The target was an archaeal nucleotidyltransferase domain protein.

Target sequence: MSFNLNKELELIKKIKGFEHVRFIFLYGSTATGSAMKDSDIDIGIYYEGPENEASKFRLKVLIELASDKYDVKIFQQLPLYIKKEVIKGKLIYSNDLSFVNEVALDTIKDFNYFKKYYYDYIGLEMIT

Starting nanobody, numbered sequentially like the target: EVQLVESGGGLVQAGGSLRLSCVASGITVKDDVLAWYRQPPGNERDWVATIHGDSIQYADSVKGRFTVSRDNAKNTLYLQMNSLEPEDTATYYCWDLNNEIWGQGTLVTVSS

Co-folded model of the target and the binder:
């Protein structure tokens, strides 16, 4: 199922502070087309700025969307394995596609590095 | 089987043109963030261009000479390379961000 957030994106673009947003992904089961009817819509936002300003922007997005079916997260504040899940989702906005690629490749690199050390730690061979 | 397969590389004289293809199989790529990268001999992979939906962005070094296009019916990404220079010599790779898949690469050699 192809899912888009065109109306939601237009609302988000009007929020004061949007000029600091580098990208937005739709992720989770909704993005992969495996969502059940009651699934939340997971939105990951890369906000360039101090952590407190990013958190305020997140709250403004939740208010503007005015529905509890949306789960909005700030990409930089997520654990690594969730960052990996976000970049596998659907890109719905970016101001610089090369930045999206850079962050995605860095996230994959960091995740694979973490996986390698974890497997070394418990004596397991990496699955390739 | 899920894969990306590049083709169209070869030997070309400086000033010439080539068109590369990247055919996806086992997945549909029309909504994906797709990119071209290149790896010059003995160097790291460099970003060339990215396409997502109607948005395309190019590296400064190829802007105006290279054009990315997509044929969704054929599940294929293209890279039209014009005005080739010896510095464009590299193995060219197709990348699908969403599926985390690289193609195997196609070699482009530009002779002076």
């Amino acid at each position: 199922m192809s899912f888009n957030l065109n109306k939601e994106l237009e609302l988000i673009k009007k929020i004061k502070g949007f000029e600091h947003v580098r990208f937005i992904f739709l992720y989770g089961s909704t993005a992969t087309g495996s969502a059940m009817k009651d699934s939340d819509i997971d939105i990951g936002i890369y906000y360039e700025g101090p952590e407190n300003e990013a958190s305020k922007f997140r709250l403004k997005v939740l208010i503007e969307l005015a529905s509890d079916k949306y789960d909005v997260k700030i990409f930089q504040q997520l654990p690594l394995y969730i960052k990996k899940e976000v970049i596998k989702g659907k890109l719905i906005y970016s101001n610089d596609l090369s930045f999206v690629n850079e962050v995605a490749l860095d996230t994959i690199k960091d995740f694979n590095y973490f996986k390698k050390y974890y497997y070394d730690y418990i004596g397991l061979e990496m699955i390739t | 089987e899920v894969q990306l397969v590049e083709s169209g590389g070869g030997l070309v004289q400086a000033g010439g043109s080539l068109r590369l293809s990247c055919v996806a199989s086992g997945i549909t790529v029309k909504d994906d963030v797709l990119a071209w990268y290149r790896q010059p001999p003995g160097n790291e992979r460099d970003w060339v261009a990215t396409i997502h939906g109607d948005s395309i962005q190019y590296a400064d070094s190829v802007k105006g000479r290279f054009t990315v296009s997509r044929d969704n019916a054929k599940n294929t990404l293209y890279l039209q390379m014009n005005s080739l220079e010896p510095e464009d010599t590299a193995t060219y790779y197709c990348w699908d961000l969403n599926n985390e898949i690289w193609g195997q690469g196609t070699l482009v050699t530009v002779s002076s």

All structures and outcomes below were computed, and none was confirmed by experiment.

## Ser55→Gln

The first candidate carried Ser55→Gln in CDR2, and its predicted binding was stronger. Serine had only grazed the target's Leu97. The longer glutamine lay against that leucine and formed a hydrogen bond to the backbone of the target's Ser94, so its extra reach probably explained the gain. This candidate became the parent sequence.

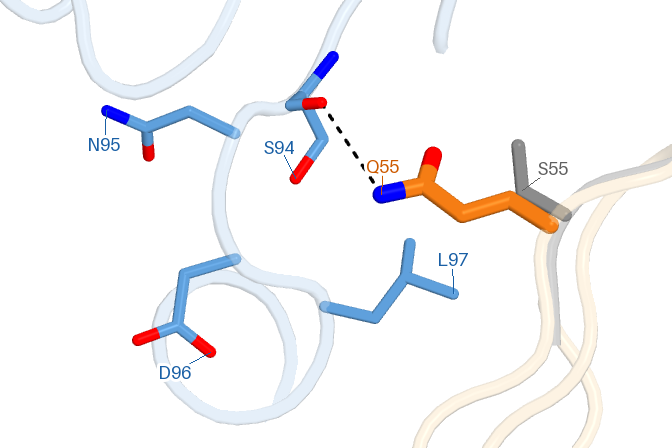
Ser55→Gln beside target residues Ser94, Asn95, Asp96 and Leu97, with the old side chain gray, the new one orange and the target's residues blue. Each close-up shows one of several predicted models, with close polar atoms joined by dashes; a bond that most other predictions lack is treated as absent in the text.

## Leu97→Glu

Mutating the nanobody's own residue 97 in CDR3, Leu97→Glu, made predicted affinity far lower. The leucine had rested against Ala104 on a target helix, whereas the glutamate variant could not be placed reliably. Burying a negative charge beside a small nonpolar side chain may have been too costly.

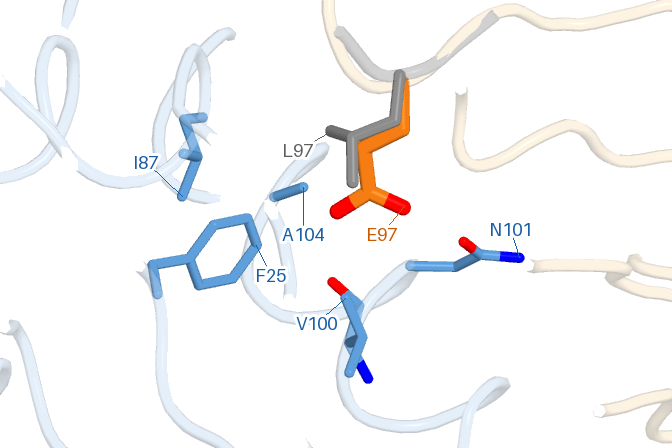
Leu97→Glu overlaid on the parent's pose, near the target's Ile87, Asn101 and Ala104.

## Asp31→Ser

With Asp31→Ser in CDR1, predicted binding was about the same. Neither side chain made a lasting contact with the target, which probably explained why removing the charge mattered little. A few contacts shifted elsewhere, and the parent sequence kept its aspartate.

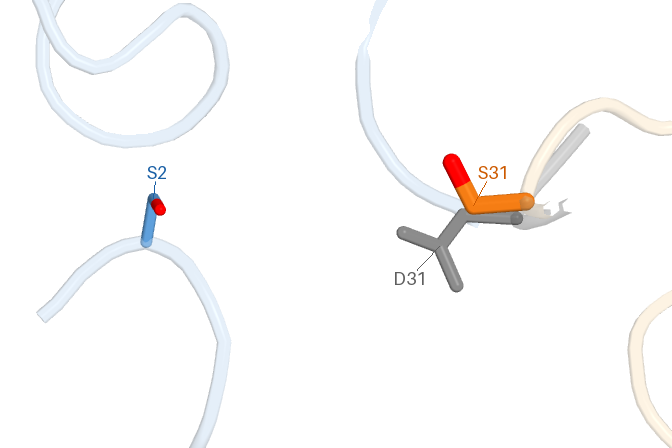
Asp31→Ser, shown with the target's Ser2.

## Ile51→Thr

The calculation disfavored Ile51→Thr in CDR2. Isoleucine had made no consistent target contact, and threonine only brushed the target's Leu97. Farther away, the nanobody's Glu100 lost its packing against the target's Lys88. The local contacts did not explain the result, though a smaller, more polar residue may have supported the nanobody's fold less well.

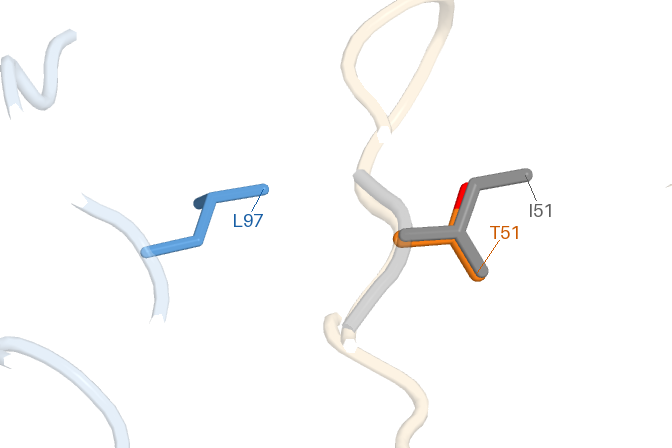
Ile51→Thr, shown with the target's Leu97.

## Leu97→Trp

The candidate bearing Leu97→Trp in CDR3 was predicted to bind far worse. Leucine had fitted against the target's Ala104, but with tryptophan the model found no dependable arrangement of the complex. The double ring was plausibly too bulky for this site, despite also being hydrophobic.

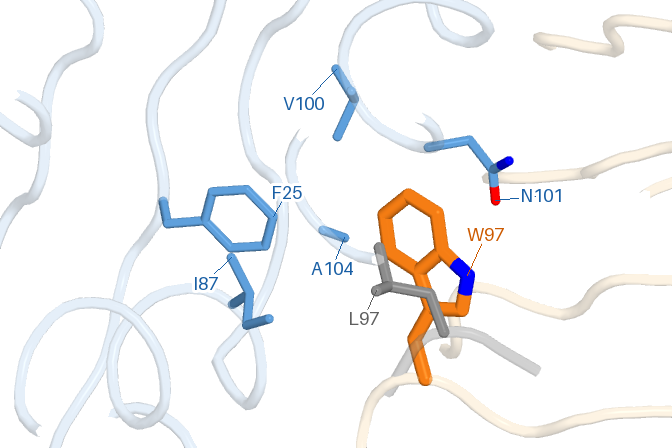
Leu97→Trp among the target's Phe25, Ile87, Val100, Asn101 and Ala104.

## Val33→Met

Predicted binding became much weaker with Val33→Met in CDR1. Valine had touched Leu91 on a target strand, and methionine kept that contact while also reaching the target's Leu97 and Val100. Touching more residues did not help, perhaps because the long, flexible chain crowded a space suited to compact valine.

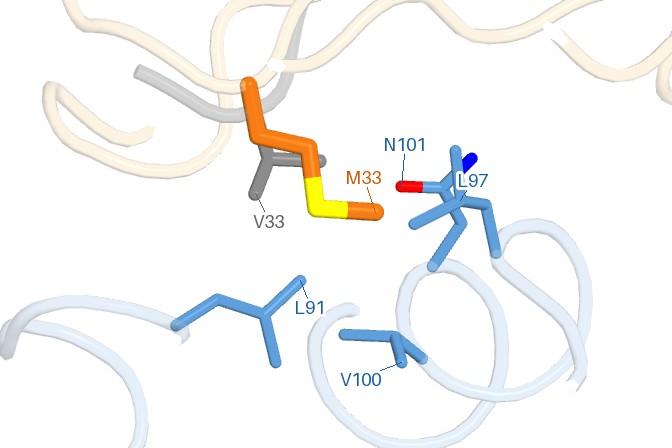
Val33→Met beside the target's Leu91, Leu97, Val100 and Asn101.

## Ala35→Arg

By the model, Ala35→Arg in CDR1 left the nanobody far less likely to bind. Alanine had made only a glancing contact with the target's Asn101, and the arginine variant had no trustworthy placement. A light contact need not mean spare room, and this site probably could not hold a long, charged side chain.

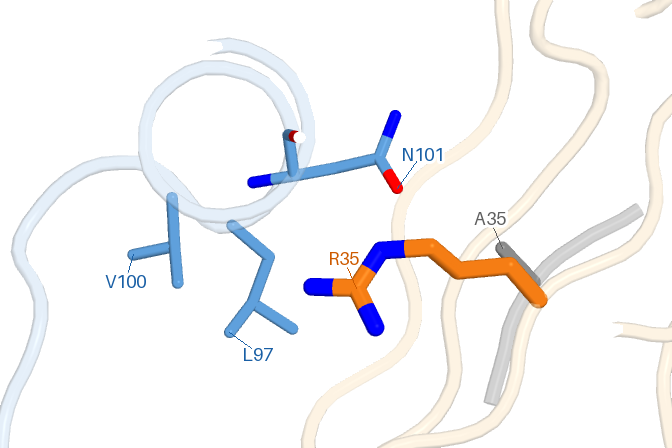
Ala35→Arg near the target's Leu97, Val100 and Asn101.

## Leu97→Gln

Leu97→Gln in CDR3 gave higher predicted affinity. Glutamine preserved leucine's contact with the target's Ala104 and added hydrogen bonds to the target's Asn101 and Ile87 backbone. Meanwhile, the target's Leu97 gained a contact with the nanobody's Gln57 and lost one with its His52.

Glutamine is much slimmer than tryptophan and, unlike glutamate, is neutral and can donate hydrogen bonds, which may explain why it suited the site. The mutation joined Gln55 in the parent sequence.

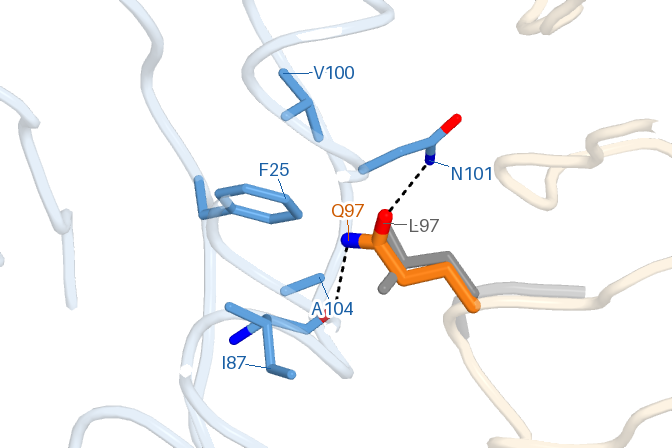
Leu97→Gln among the target's Phe25, Ile87, Val100, Asn101 and Ala104.

## Trp95→Pro

Trp95→Pro in CDR3 was strongly disfavored by the calculation. Tryptophan had lain across Asn101 and Leu105 on the target helix, and the proline variant yielded no reliable complex. Losing that broad surface was a likely cause, and proline may also have strained the backbone.

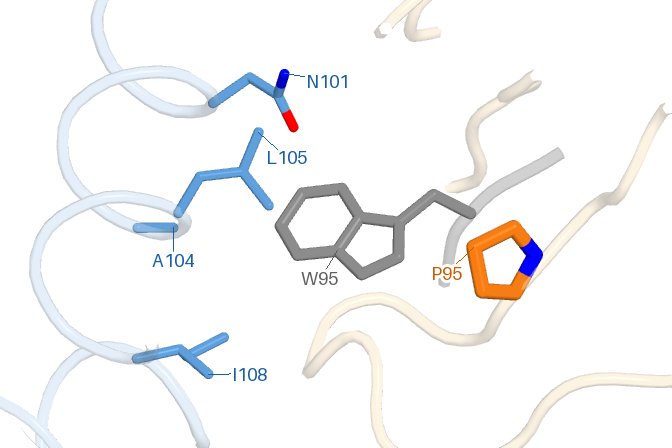
Trp95→Pro beside the target's Asn101, Ala104, Leu105 and Ile108.

## His52→Met

After His52→Met in CDR2, predicted affinity was much lower. Histidine had sat against the target's Leu91, but the model could not settle on a position for the mutant. A flexible, nonpolar chain apparently could not stand in for the flat, polar ring.

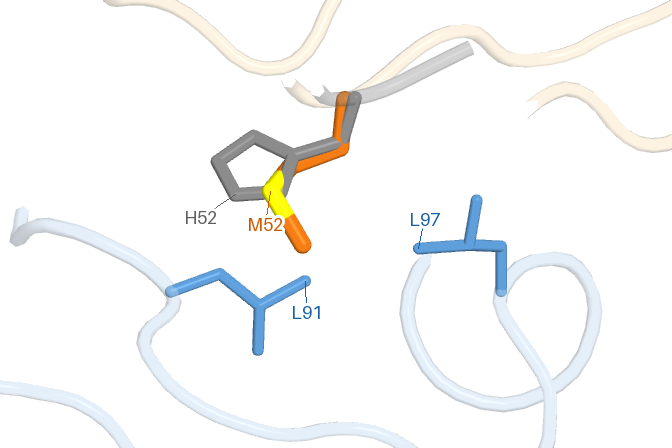
His52→Met near the target's Leu91 and Leu97.

## Trp95→Ile

The candidate with Trp95→Ile in CDR3 was predicted to bind much worse. As with proline, its placement was uncertain. Isoleucine is hydrophobic and lacks proline's backbone constraint, so the two results together suggested that the target's Asn101 and Leu105 needed the breadth of the tryptophan ring.

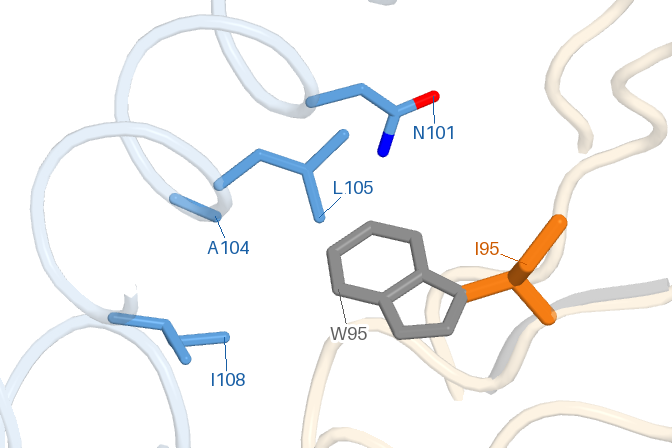
Trp95→Ile overlaid on the parent's pose, beside the target's Asn101, Ala104, Leu105 and Ile108.

## Thr50→Asp

Thr50→Asp in CDR2 made binding far less likely, according to the model. Threonine had nestled against the target's Leu97 and Asn101 and hydrogen-bonded to the latter. No convincing complex emerged with aspartate, which lacks threonine's methyl and hydroxyl groups and would probably have pressed a charge against the leucine.

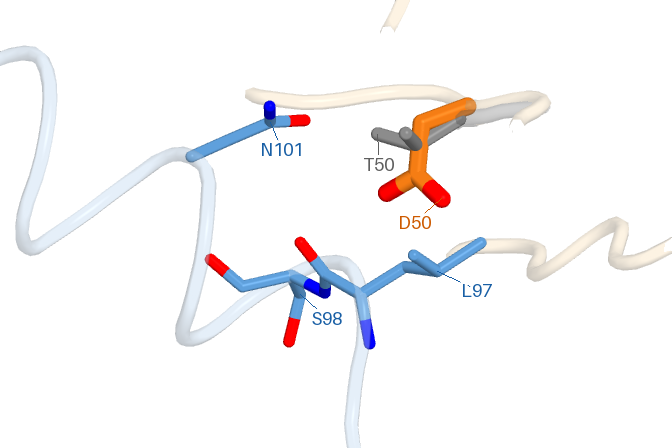
Thr50→Asp overlaid on the parent's pose, near the target's Leu97, Ser98 and Asn101.

## Asn98→His

Predicted affinity was essentially unchanged by Asn98→His in CDR3. Asparagine had hydrogen-bonded to the target's backbone at Gly89, and histidine did so at Lys88 instead. Trading one backbone bond for another appeared to be an even exchange, and the mutation was not kept.

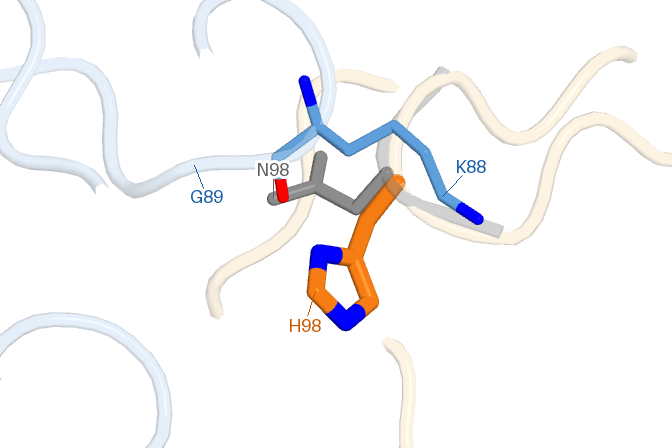
Asn98→His beside the target's Lys88 and Gly89.

## Asn98→Gln

At the same position, Asn98→Gln was favored by the calculation. Glutamine, longer by one methylene group, retained the bond to the target's Gly89 backbone and also leaned against its Lys88. Elsewhere, the nanobody's Glu100 gained a salt bridge to that lysine, and its His52 regained contact with the target's Leu97.

These additions seemed to outweigh the loss of the hydrogen bond between the nanobody's Gln97 and the target's Asn101. Gln98 was carried into the parent sequence.

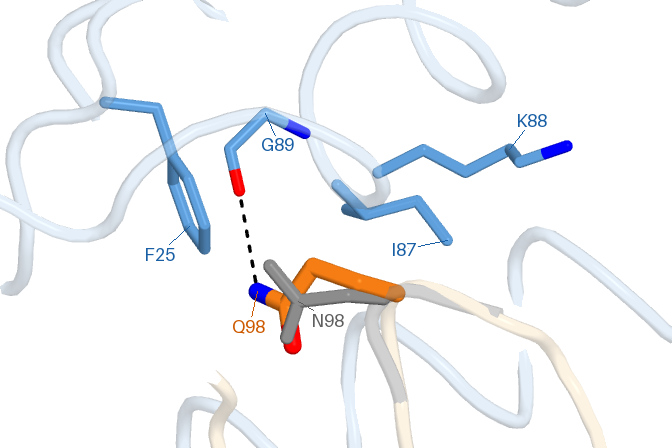
Asn98→Gln near the target's Phe25, Ile87, Lys88 and Gly89.

## Ile56→Tyr

A candidate with Ile56→Tyr in CDR2 was predicted to bind about as well as the parent sequence. Both residues merely skimmed the target's Leu97, so the larger ring apparently found nothing more to engage. Isoleucine stayed.

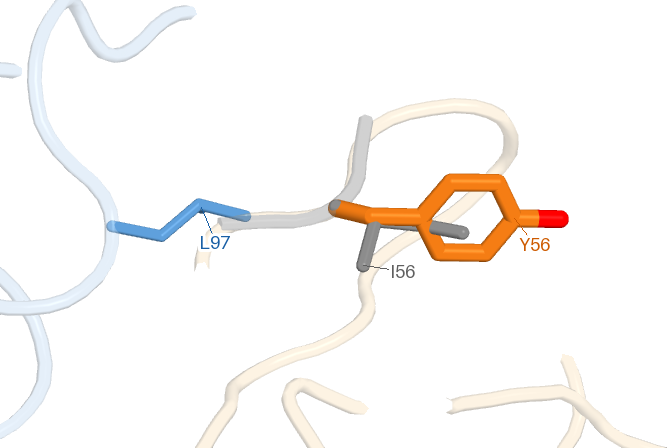
Ile56→Tyr, shown with the target's Leu97.

## Gln98→Pro

Gln98→Pro in CDR3 weakened predicted binding. Glutamine's packing and backbone hydrogen bond gave way to faint contacts with the target's Ile87, Lys88 and Gly89. Proline's short ring cannot donate a hydrogen bond, which probably contributed, and the parent sequence kept Gln98.

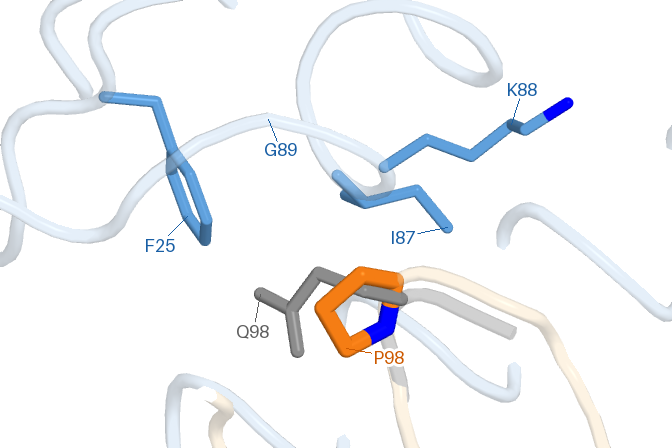
Gln98→Pro near the target's Phe25, Ile87, Lys88 and Gly89.

## What the predictions favored

The best design combined Ser55→Gln, Leu97→Gln and Asn98→Gln. Its interface was modelled with confidence, and its predicted binding was far stronger than that of the starting nanobody.

Final sequence: EVQLVESGGGLVQAGGSLRLSCVASGITVKDDVLAWYRQPPGNERDWVATIHGDQIQYADSVKGRFTVSRDNAKNTLYLQMNSLEPEDTATYYCWDQQNEIWGQGTLVTVSS

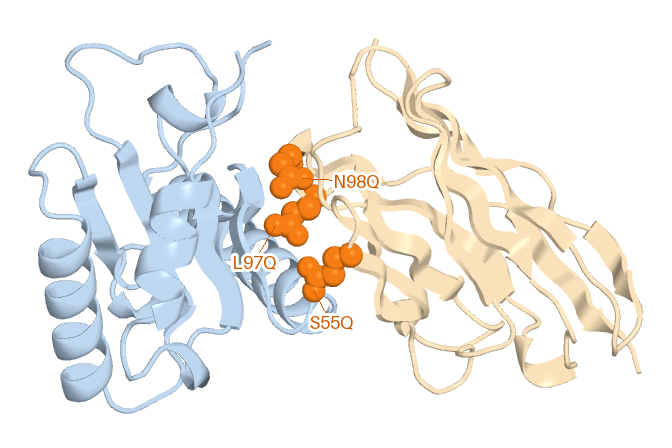
The final complex, with the target pale blue, the nanobody pale orange and the side chains that differ from the start as orange spheres.

Against this target, the predictions favored neutral side chains able to hydrogen-bond to its backbone while packing against a nearby residue. Glutamines at nanobody positions 55, 97 and 98 each did both, bonding to the target's Ser94, Ile87 and Gly89 and resting against its Leu97, Ala104 and Lys88, respectively.

They also favored keeping the nanobody's compact Val33 and the ring of His52 against the target's Leu91, its small, uncharged Thr50 at the target's Asn101, and its broad Trp95 over the helix. The nanobody's Tyr37, Trp47, Gln57 and Glu100 completed the interface, the last pairing with the target's Lys84 and Lys88, although none of these four was tested by mutation.

The changes to avoid in the nanobody, by the model, were a negative charge at 50 or 97, long or bulky replacements at 33 and 35, tryptophan at 97, loss of the rings at 52 and 95, threonine at 51 and proline at 98. The mutations tried at 31 and 56, which had little contact with the target, made no clear difference.